# An antibody Fv against a Salinigranum TrmB family regulator

We began with an antibody Fv that sat on its target, a TrmB family transcriptional regulator from Salinigranum, mainly through its light chain.

Target sequence: MTQLAAPTTQSTTVDPLPSAIDSASAKLVYLYLDTVGPTTITELSAALDMRMLGLYSVLDTLASDGLVDSEGETYFLA

Starting design: VH: QVQLKQSGPGLVQPGGSLSITCTVSGFSLTSYDVHWVRQSPGKGLEWLGVIQSDGSTDYNTPFTSRLSINKDNSKSQVFFKMNSLQSNDTAIYYCARSKSGDRRAFEYWGQGTLVTVSA VL: DIQMTQSPVILSVSPGERVSFSCRASQSVKYVLHWYQQRTNGSPRLLIKYAIILHSGIPSRFSGSGSGTDFTLSINSVESEDIADYYCQQSYSSIKTFGAGTKLELK

Co-folded model of the target and the binder:
């Protein structure tokens, strides 16, 4: 599993992750959407090297917490 | 089908009050937010405030002392009231629906209500 | 408040041309930027939400791009029904703000 949550050594303007997010996969998906913006499920899978089934599970969790929404196959922070 | 229908145009004396009713159909006021936006020659489109699905309100800073938004969920009506109108309050006033929550777009709009404040 | 600056004030085009509308925010709104169309005597109509997402029922000739402070609405082949005013609006802040608009007209 690739970990991208670690901050860089240079100045960044990334909002703190919500405390409700408690898995590394969920944090990675959340950070990606926060940084990149609206992203399709296939783009997320390719960019994060995550299998679709696992990605859907993560997105469902984030959506149930009110952190993510979707339009068609495109996901974005709520 | 989703509709927002607003009460008709108003003529208001300086210092007077404005009341607009937005009657909605095709959705429940307990599930969506209703925003108020006005459009004037001087300031263009200007967000005034929102009444959220749970009934809480938030108002744009210049209007907090003279704006009140209320609703009756069972009648599918949202009530906009603004006091102390002056000539620069002449505008078209809109109600608009968004999904519940912050950061939402305004997906459906009423037809607008022309309000003229005579000098 | 976050100020939204649209340019140019007026775009004059012939049918079939590609056009782009610029919207700039005074501070980052990330991707929480929406575009509306308003025809003469009409109410605003949502076109694009969250910078890039085409709203249901909007023709595919409309598209949006950008993030942060710089945003673009594009029409890849203008049709006569597209003659209208176009507004950007940020919802990133609790206080929502609109640009002053760009008018699209025929040459």
């Amino acid at each position: 599993m690739t970990q991208l949550a670690a901050p860089t050594t240079q100045s960044t303007t990334v909002d703190p992750l919500p405390s409700a997010i408690d898995s590394a996969s969920a944090k990675l998906v959340y950070l990606y959407l926060d940084t990149v913006g609206p992203t399709t499920i296939t783009e997320l899978s390719a960019a994060l090297d995550m299998r679709m089934l696992g990605l859907y599970s993560v997105l469902d969790t984030l959506a149930s917490d009110g952190l993510v929404d979707s339009e068609g196959e495109t996901y974005f922070l709520a | 089908q989703v509709q927002l229908k607003q009460s008709g145009p108003g003529l208001v004396q300086p210092g007077g009050s404005l009341s607009i009713t937005c009657t909605v159909s095709g959705f429940s006021l307990t599930s969506y937010d209703v925003h108020w936006v006005r459009q004037s020659p001087g300031k263009g489109l200007e967000w005034l405030g929102v009444i959220q699905s749970d009934g809480s309100t938030d108002y744009n800073t210049p209007f907090t002392s003279r704006l009140s938004i209320n609703k009756d969920n069972s009648k599918s009506q949202v009530f906009f009231k603004m006091n102390s109108l002056q000539s620069n309050d002449t505008a078209i006033y809109y109600c608009a629906r968004s999904k519940s929550g912050d950061r939402r777009a305004f997906e459906y709009w009423g037809q607008g209500t022309l309000v003229t404040v005579s000098a | 408040d976050i100020q939204m600056t649209q340019s140019p004030v007026i775009l004059s085009v012939s049918p079939g041309e590609r056009v782009s509308f610029s919207c700039r925010a005074s501070q980052s709104v990330k991707y929480v930027l929406h575009w509306y169309q308003q025809r003469t005597n009409g109410s605003p109509r949502l076109l694009i939400k969250y910078a890039i997402i085409l709203h249901s029922g909007i023709p595919s000739r409309f598209s949006g791009s950008g993030s942060g402070t710089d945003f673009t609405l594009s029409i890849n082949s203008v049709e006569s029904e597209d003659i209208a005013d176009y507004y950007c609006q940020q919802s990133y802040s609790s206080i929502k703000t609109f640009g002053a608009g760009t008018k699209l007209e025929l040459k």

H: and L: mark the antibody's heavy and light chains, unprefixed residues belong to the target, and numbering is sequential along each chain. Nothing was measured in a lab: every structure and every verdict came from a model's predictions.

In the middle of the site, L:Y31 in CDR-L1 hydrogen-bonded to the backbone of L33 and packed against D34, G37, P38 and L77. Beside it came CDR-L2, with L:Y50 on F76, L:I52 on P38, and L:I53 across P38, E71 and F76. Salt bridges ringed this patch: L:K30 to D15 and D34, the framework's L:K49 to E71, and H:R104 in CDR-H3 to D69.

A script chose the mutations, and each round was compared with the working design, the best one up to that point.

## The helix end and P38

Round 1 combined L:Y31→L with L:I53→F, and it ranked worse. The model could not place this variant with confidence, so there were no new contacts to read. Leucine lacked the hydroxyl that tyrosine could offer to the L33 backbone, and phenylalanine may have fitted poorly between P38 and F76.

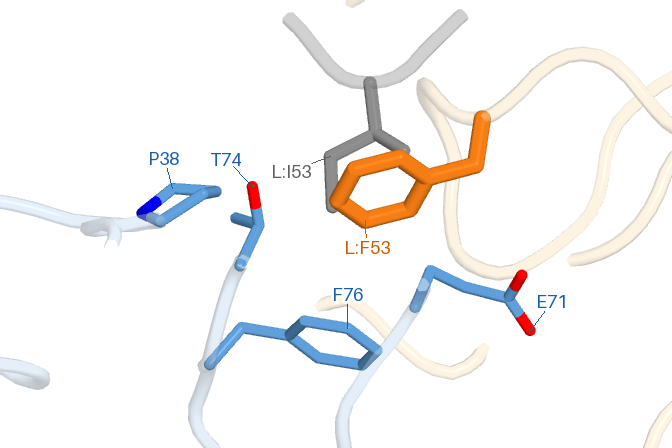
L:I53→F beside P38, E71, T74 and F76, with the old side chain gray, the new one orange and target residues blue. The close-ups each come from a single predicted structure, whose polar contacts are dashed; the text counts only contacts that most of the models share.

Round 2, H:R103→F with L:K30→I, was disfavored by the calculation. The CDR-H3 arginine had only grazed A78, whereas the lysine had paired with D15 and D34. No reliable pose emerged, but putting a hydrocarbon beside those acids seemed the likelier cost.

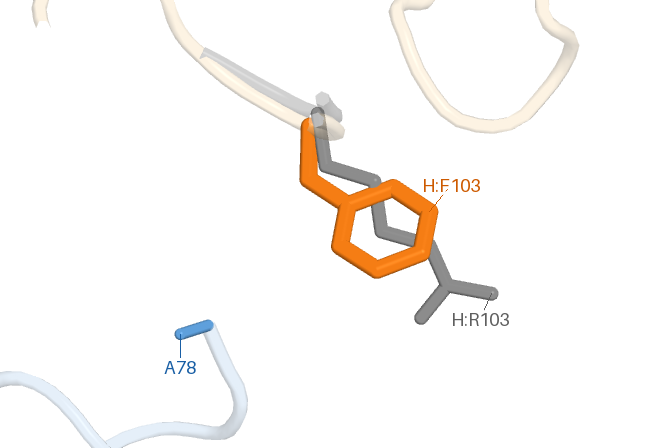
H:R103→F near A78, with the variant overlaid on the earlier pose.

In round 3, L:Y31→F and L:I53→H gave a design less likely to bind, by the model. Phenylalanine kept the ring but had no group to hydrogen-bond with L33, while histidine brought polarity to isoleucine's largely nonpolar seat. With the placement uncertain, either could have been responsible.

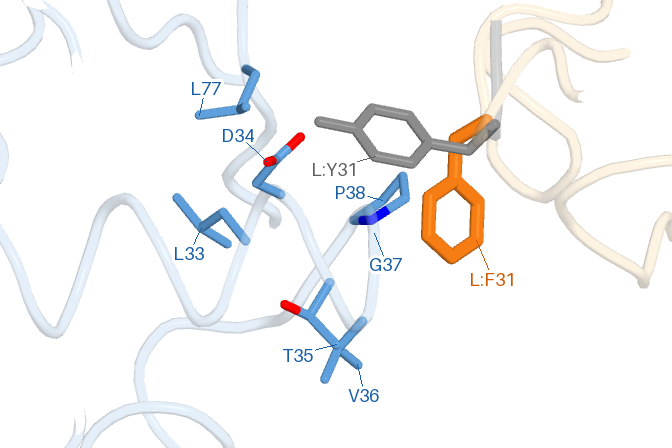
L:Y31→F near L33 through P38 and L77, overlaid on the earlier pose.

Round 4 paired H:R103→F with L:I52→F and ranked worse. Isoleucine had rested on P38, and although aromatic rings often stack well on proline, no dependable arrangement appeared here. The arginine's faint contact with A78 did little to explain the result.

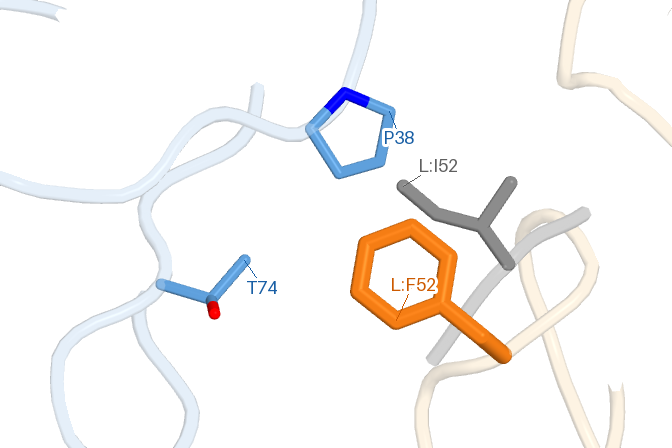
L:I52→F beside P38 and T74.

For round 5, the mutations were H:R103→N and L:Y31→L, and the design was predicted to bind more weakly. Its position on the target was unresolved. As in round 1, leucine offered no substitute for tyrosine's bond to L33, though the loss of the arginine near A78 may also have counted.

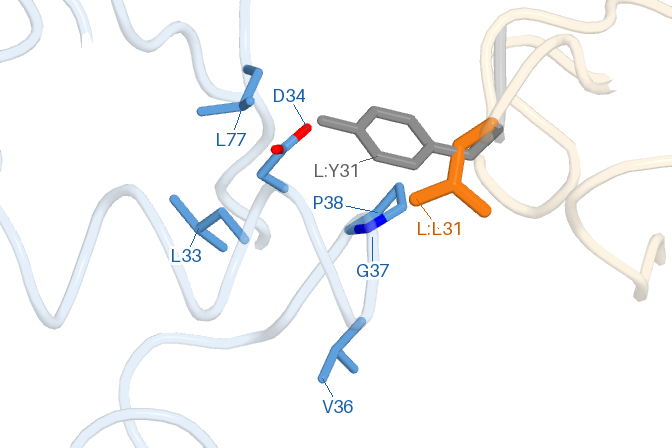
L:Y31→L near L33, D34, V36, G37, P38 and L77, overlaid on the earlier pose.

## F76 and the acidic flanks

Round 6 brought L:Y50→E and L:I53→T, which the calculation disfavored. Both original residues had leaned on F76. The model settled on no clear pose, perhaps because the pair stripped away nonpolar cover and added a negative charge facing an already acidic surface.

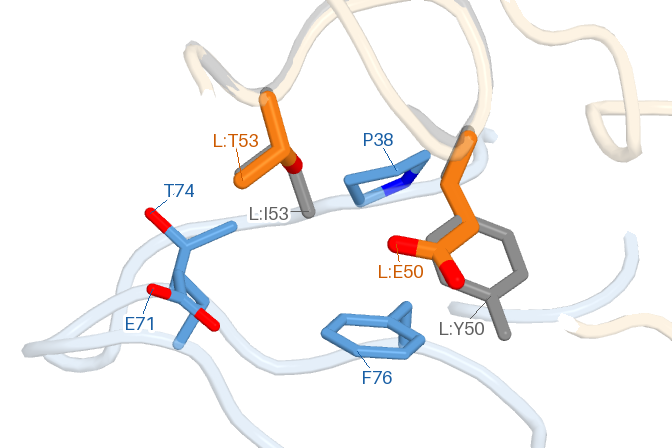
L:Y50→E and L:I53→T around P38, E71, T74 and F76, overlaid on the earlier pose.

With L:Y31→T and L:Y50→H in round 7, the ranking stayed about the same. Threonine kept G37 and P38 but gave up the L33 bond and the packing on D34 and L77, while histidine took over the contact with F76. So neither tyrosine was indispensable, at least in this pairing. We still carried the starting design forward.

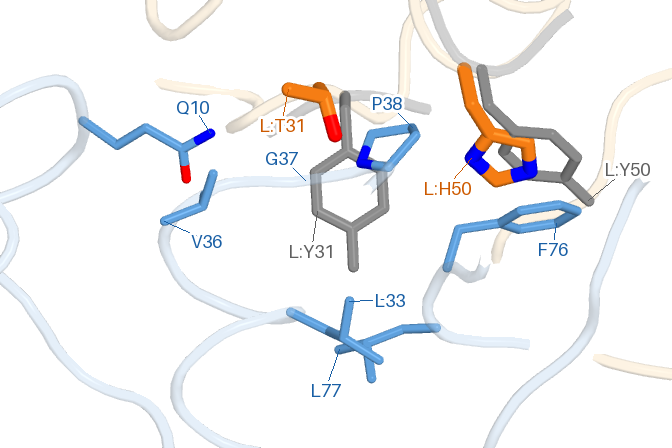
L:Y31→T and L:Y50→H among Q10, L33, V36, G37, P38, F76 and L77.

Round 8, H:K99→E with L:K30→H, was less likely to bind, by the model, which found no convincing placement. The CDR-H3 lysine had lain just within reach of D69, where glutamate would probably be repelled. Histidine, mostly neutral, was also a poor stand-in for the lysine serving D15 and D34.

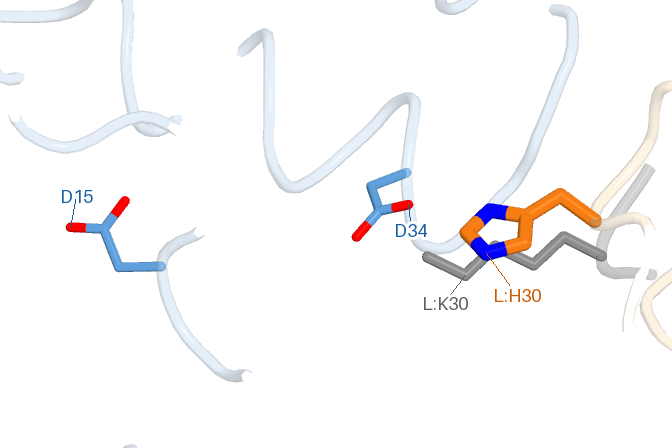
L:K30→H beside D15 and D34.

In round 9 came L:Y50→L and L:I53→A, and the design ranked worse. Both side chains stayed hydrophobic, yet the pose became uncertain. Alanine was plausibly too short to span P38, E71 and F76 as isoleucine had, though leucine's share could not be separated out.

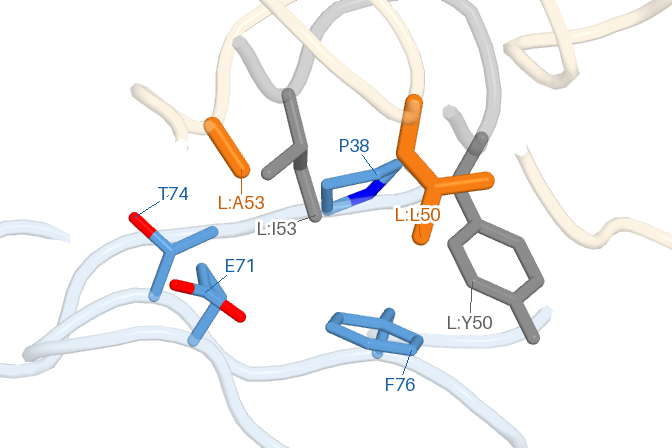
L:Y50→L and L:I53→A around P38, E71, T74 and F76.

## The light-chain loops and the rim of the site

Round 10 combined H:D102→S with L:Y31→H, and it ranked better. Histidine kept the packing on G37 and P38 and hydrogen-bonded to the backbone of V36, where tyrosine had reached L33. A compact polar ring may have suited this helix end. Neither residue at H:102, in CDR-H3, held a steady contact, but removing an acid could have eased repulsion from the target. Both mutations entered the working design, with the credit undivided.

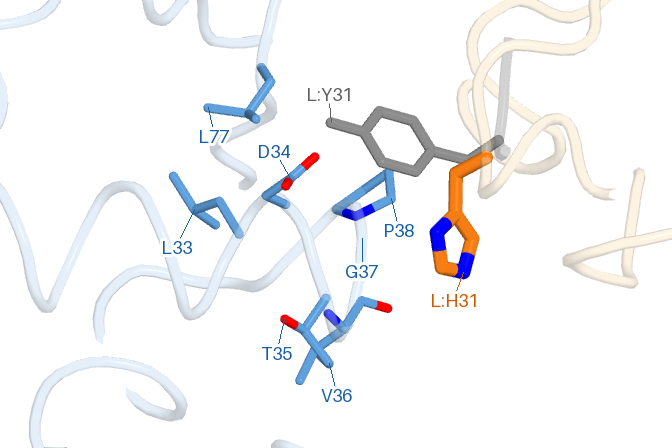
L:Y31→H near L33 through P38 and L77.

Round 11, L:K30→R with L:S56→N, was predicted to bind more weakly. Lysine had bridged D15 and D34 and packed against the latter, while the CDR-L2 serine only brushed E71. Arginine preserved the charge, so side-chain shape may have mattered too, but without a trustworthy pose that remained a guess.

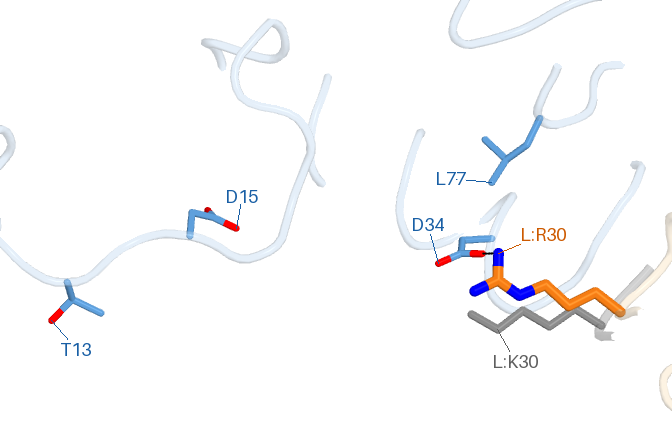
L:K30→R among T13, D15, D34 and L77.

After L:Y50→I and L:I53→Q in round 12, the design ranked far worse and could not be placed reliably. Tyrosine had been lying against F76 and A78, and isoleucine against P38, E71 and F76. Trading the ring for a branched chain, and its neighbor for a polar amide, probably spoiled their shared fit.

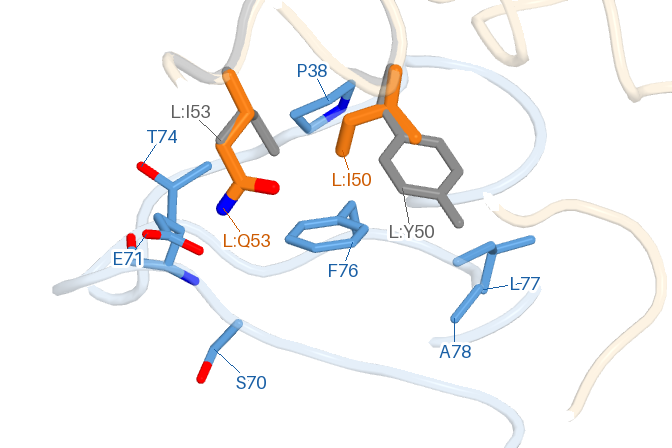
L:Y50→I and L:I53→Q near P38, E71, F76 and A78, overlaid on the earlier pose.

Round 13 introduced H:D33→N and L:Y92→G, and the calculation favored it. The CDR-L3 tyrosine had hydrogen-bonded to D15, a link that glycine lost, and H:33 in CDR-H1 had no stable contact before or after. The gain appeared elsewhere: H:R103 now packed on L77 and hydrogen-bonded to the backbone of A78. Less bulk or less negative charge may have let the Fv settle differently. Both mutations were kept.

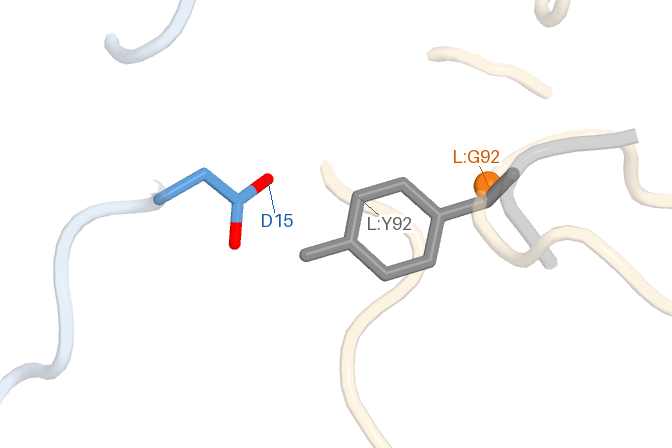
L:Y92→G beside D15.

## The strands and the neighboring loops

In round 14, L:K49→N with L:I53→T was predicted to bind much more weakly, and no firm pose remained. Asparagine could not replace the framework lysine's salt bridge to E71, and threonine offered less surface to P38, E71 and F76. The pair thus probably weakened both the ionic and the nonpolar hold on these strands.

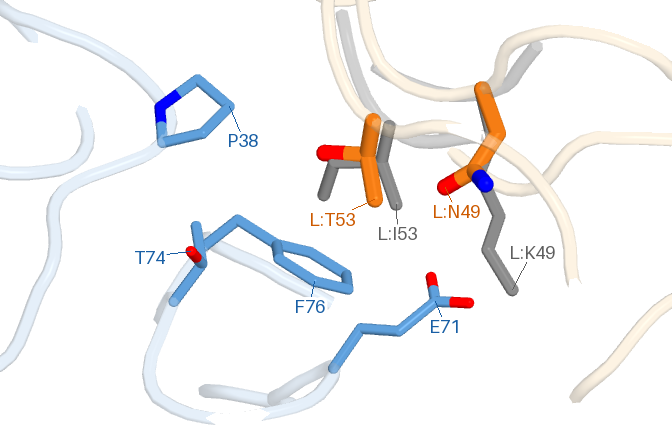
L:K49→N and L:I53→T around P38, E71, T74 and F76.

Round 15, L:Y50→L with L:I52→K, left the ranking essentially unchanged. Leucine held F76 and also reached P38. Lysine kept isoleucine's packing on P38 and added a hydrogen bond to its backbone, while L:I53 lost touch with E71. The tolerance of leucine here cast more suspicion on L:I53→A in round 9, although the background had changed. Neither mutation was kept.

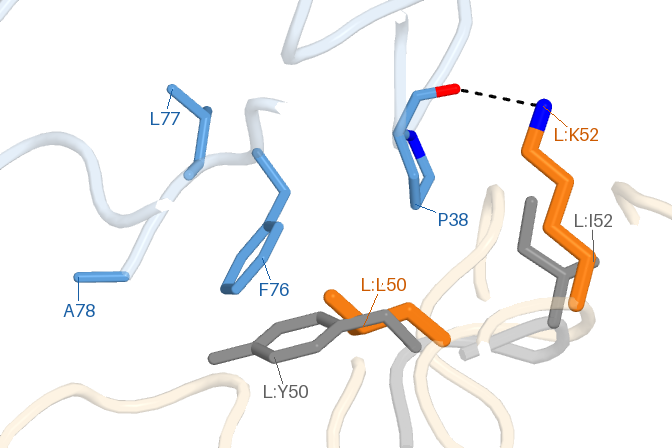
L:Y50→L and L:I52→K near P38, F76, L77 and A78.

Round 16 paired H:S100→M with L:H31→L, and it was far less likely to bind, by the model. Histidine had by then been packing on G37 and P38, and the CDR-H3 serine had skimmed A78. The pose was unresolved. Leucine at L:31 again accompanied a decline, suggesting a preference for polarity there, though methionine's bulk may have contributed.

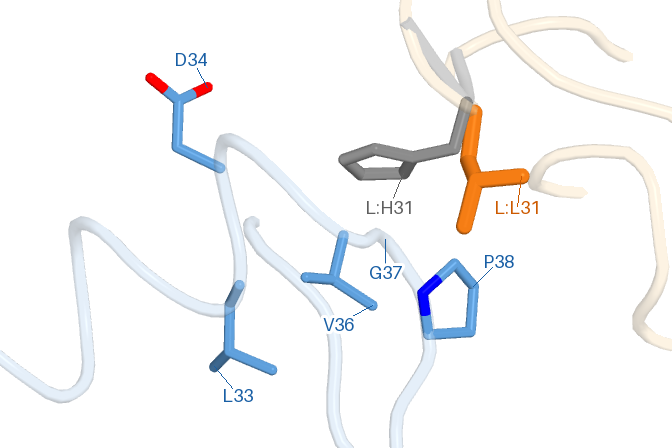
L:H31→L near L33, D34, V36, G37 and P38, overlaid on the earlier pose.

With H:S102→P and H:R104→Q in round 17, the design ranked better. Glutamine turned the salt bridge with D69 into a hydrogen bond and kept the packing on A78. Proline, like serine, only grazed A78, but it may have stiffened CDR-H3. Across the interface, L:Y50 gained packing on P38 and a hydrogen bond to the L77 backbone, so a better overall seating may have outweighed the lost charge. Both mutations were adopted.

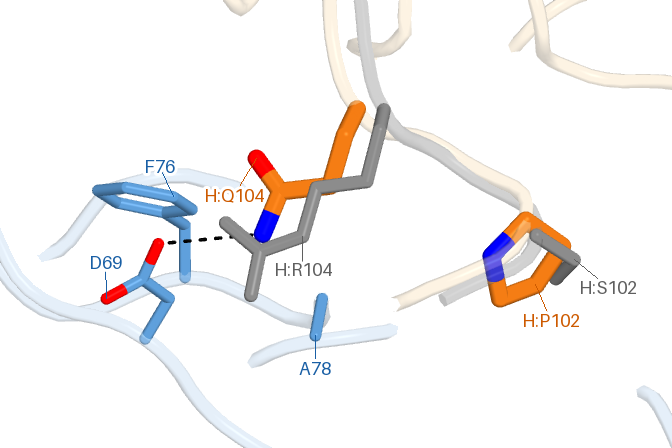
H:S102→P and H:R104→Q near D69, F76 and A78.

## The whole interface

The design from round 17 was the best overall. It ranked far better than the start, with a confidently predicted interface, and carried H:D33→N, H:D102→P, H:R104→Q, L:Y31→H and L:Y92→G.

Final design: VH: QVQLKQSGPGLVQPGGSLSITCTVSGFSLTSYNVHWVRQSPGKGLEWLGVIQSDGSTDYNTPFTSRLSINKDNSKSQVFFKMNSLQSNDTAIYYCARSKSGPRQAFEYWGQGTLVTVSA VL: DIQMTQSPVILSVSPGERVSFSCRASQSVKHVLHWYQQRTNGSPRLLIKYAIILHSGIPSRFSGSGSGTDFTLSINSVESEDIADYYCQQSGSSIKTFGAGTKLELK

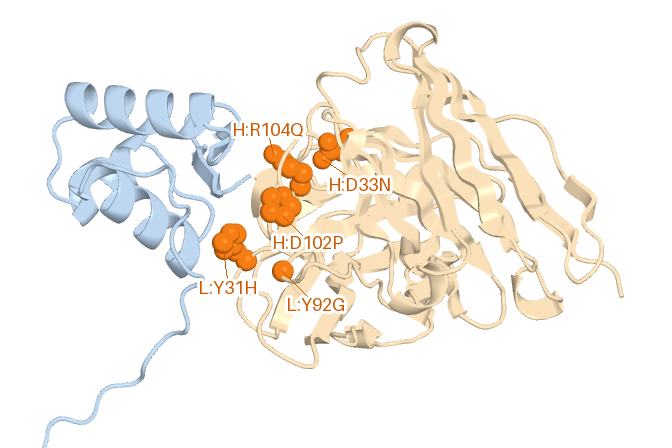
The final complex, with the target pale blue, the binder pale orange and side chains that differ from the start as orange spheres.

So what did this target want? Mutations always came in pairs, so each preference was an inference. At the center, the predictions favored nonpolar cover for P38 and F76, supplied by L:Y50, L:I52 and L:I53. Every variant that replaced L:I53 ranked worse, making it the residue to preserve. L:50 tolerated histidine or leucine in some pairings, and L:52 tolerated lysine. Beside D34, G37 and P38, L:31 fared best with histidine and accepted tyrosine or threonine, whereas variants with leucine or phenylalanine were disfavored.

Around that center, the predictions favored lysines facing acids: L:K30 at D34, L:K49 at E71 and H:K99 at D69. Neutral H:Q104 could also serve D69, and the backbone at the target's tail offered hydrogen bonds to L:Y50 at L77 and H:R103 at A78. Contact with D15 proved dispensable. What the calculations argued against was adding acidic side chains, replacing those lysines, or disturbing the isoleucine between P38 and F76.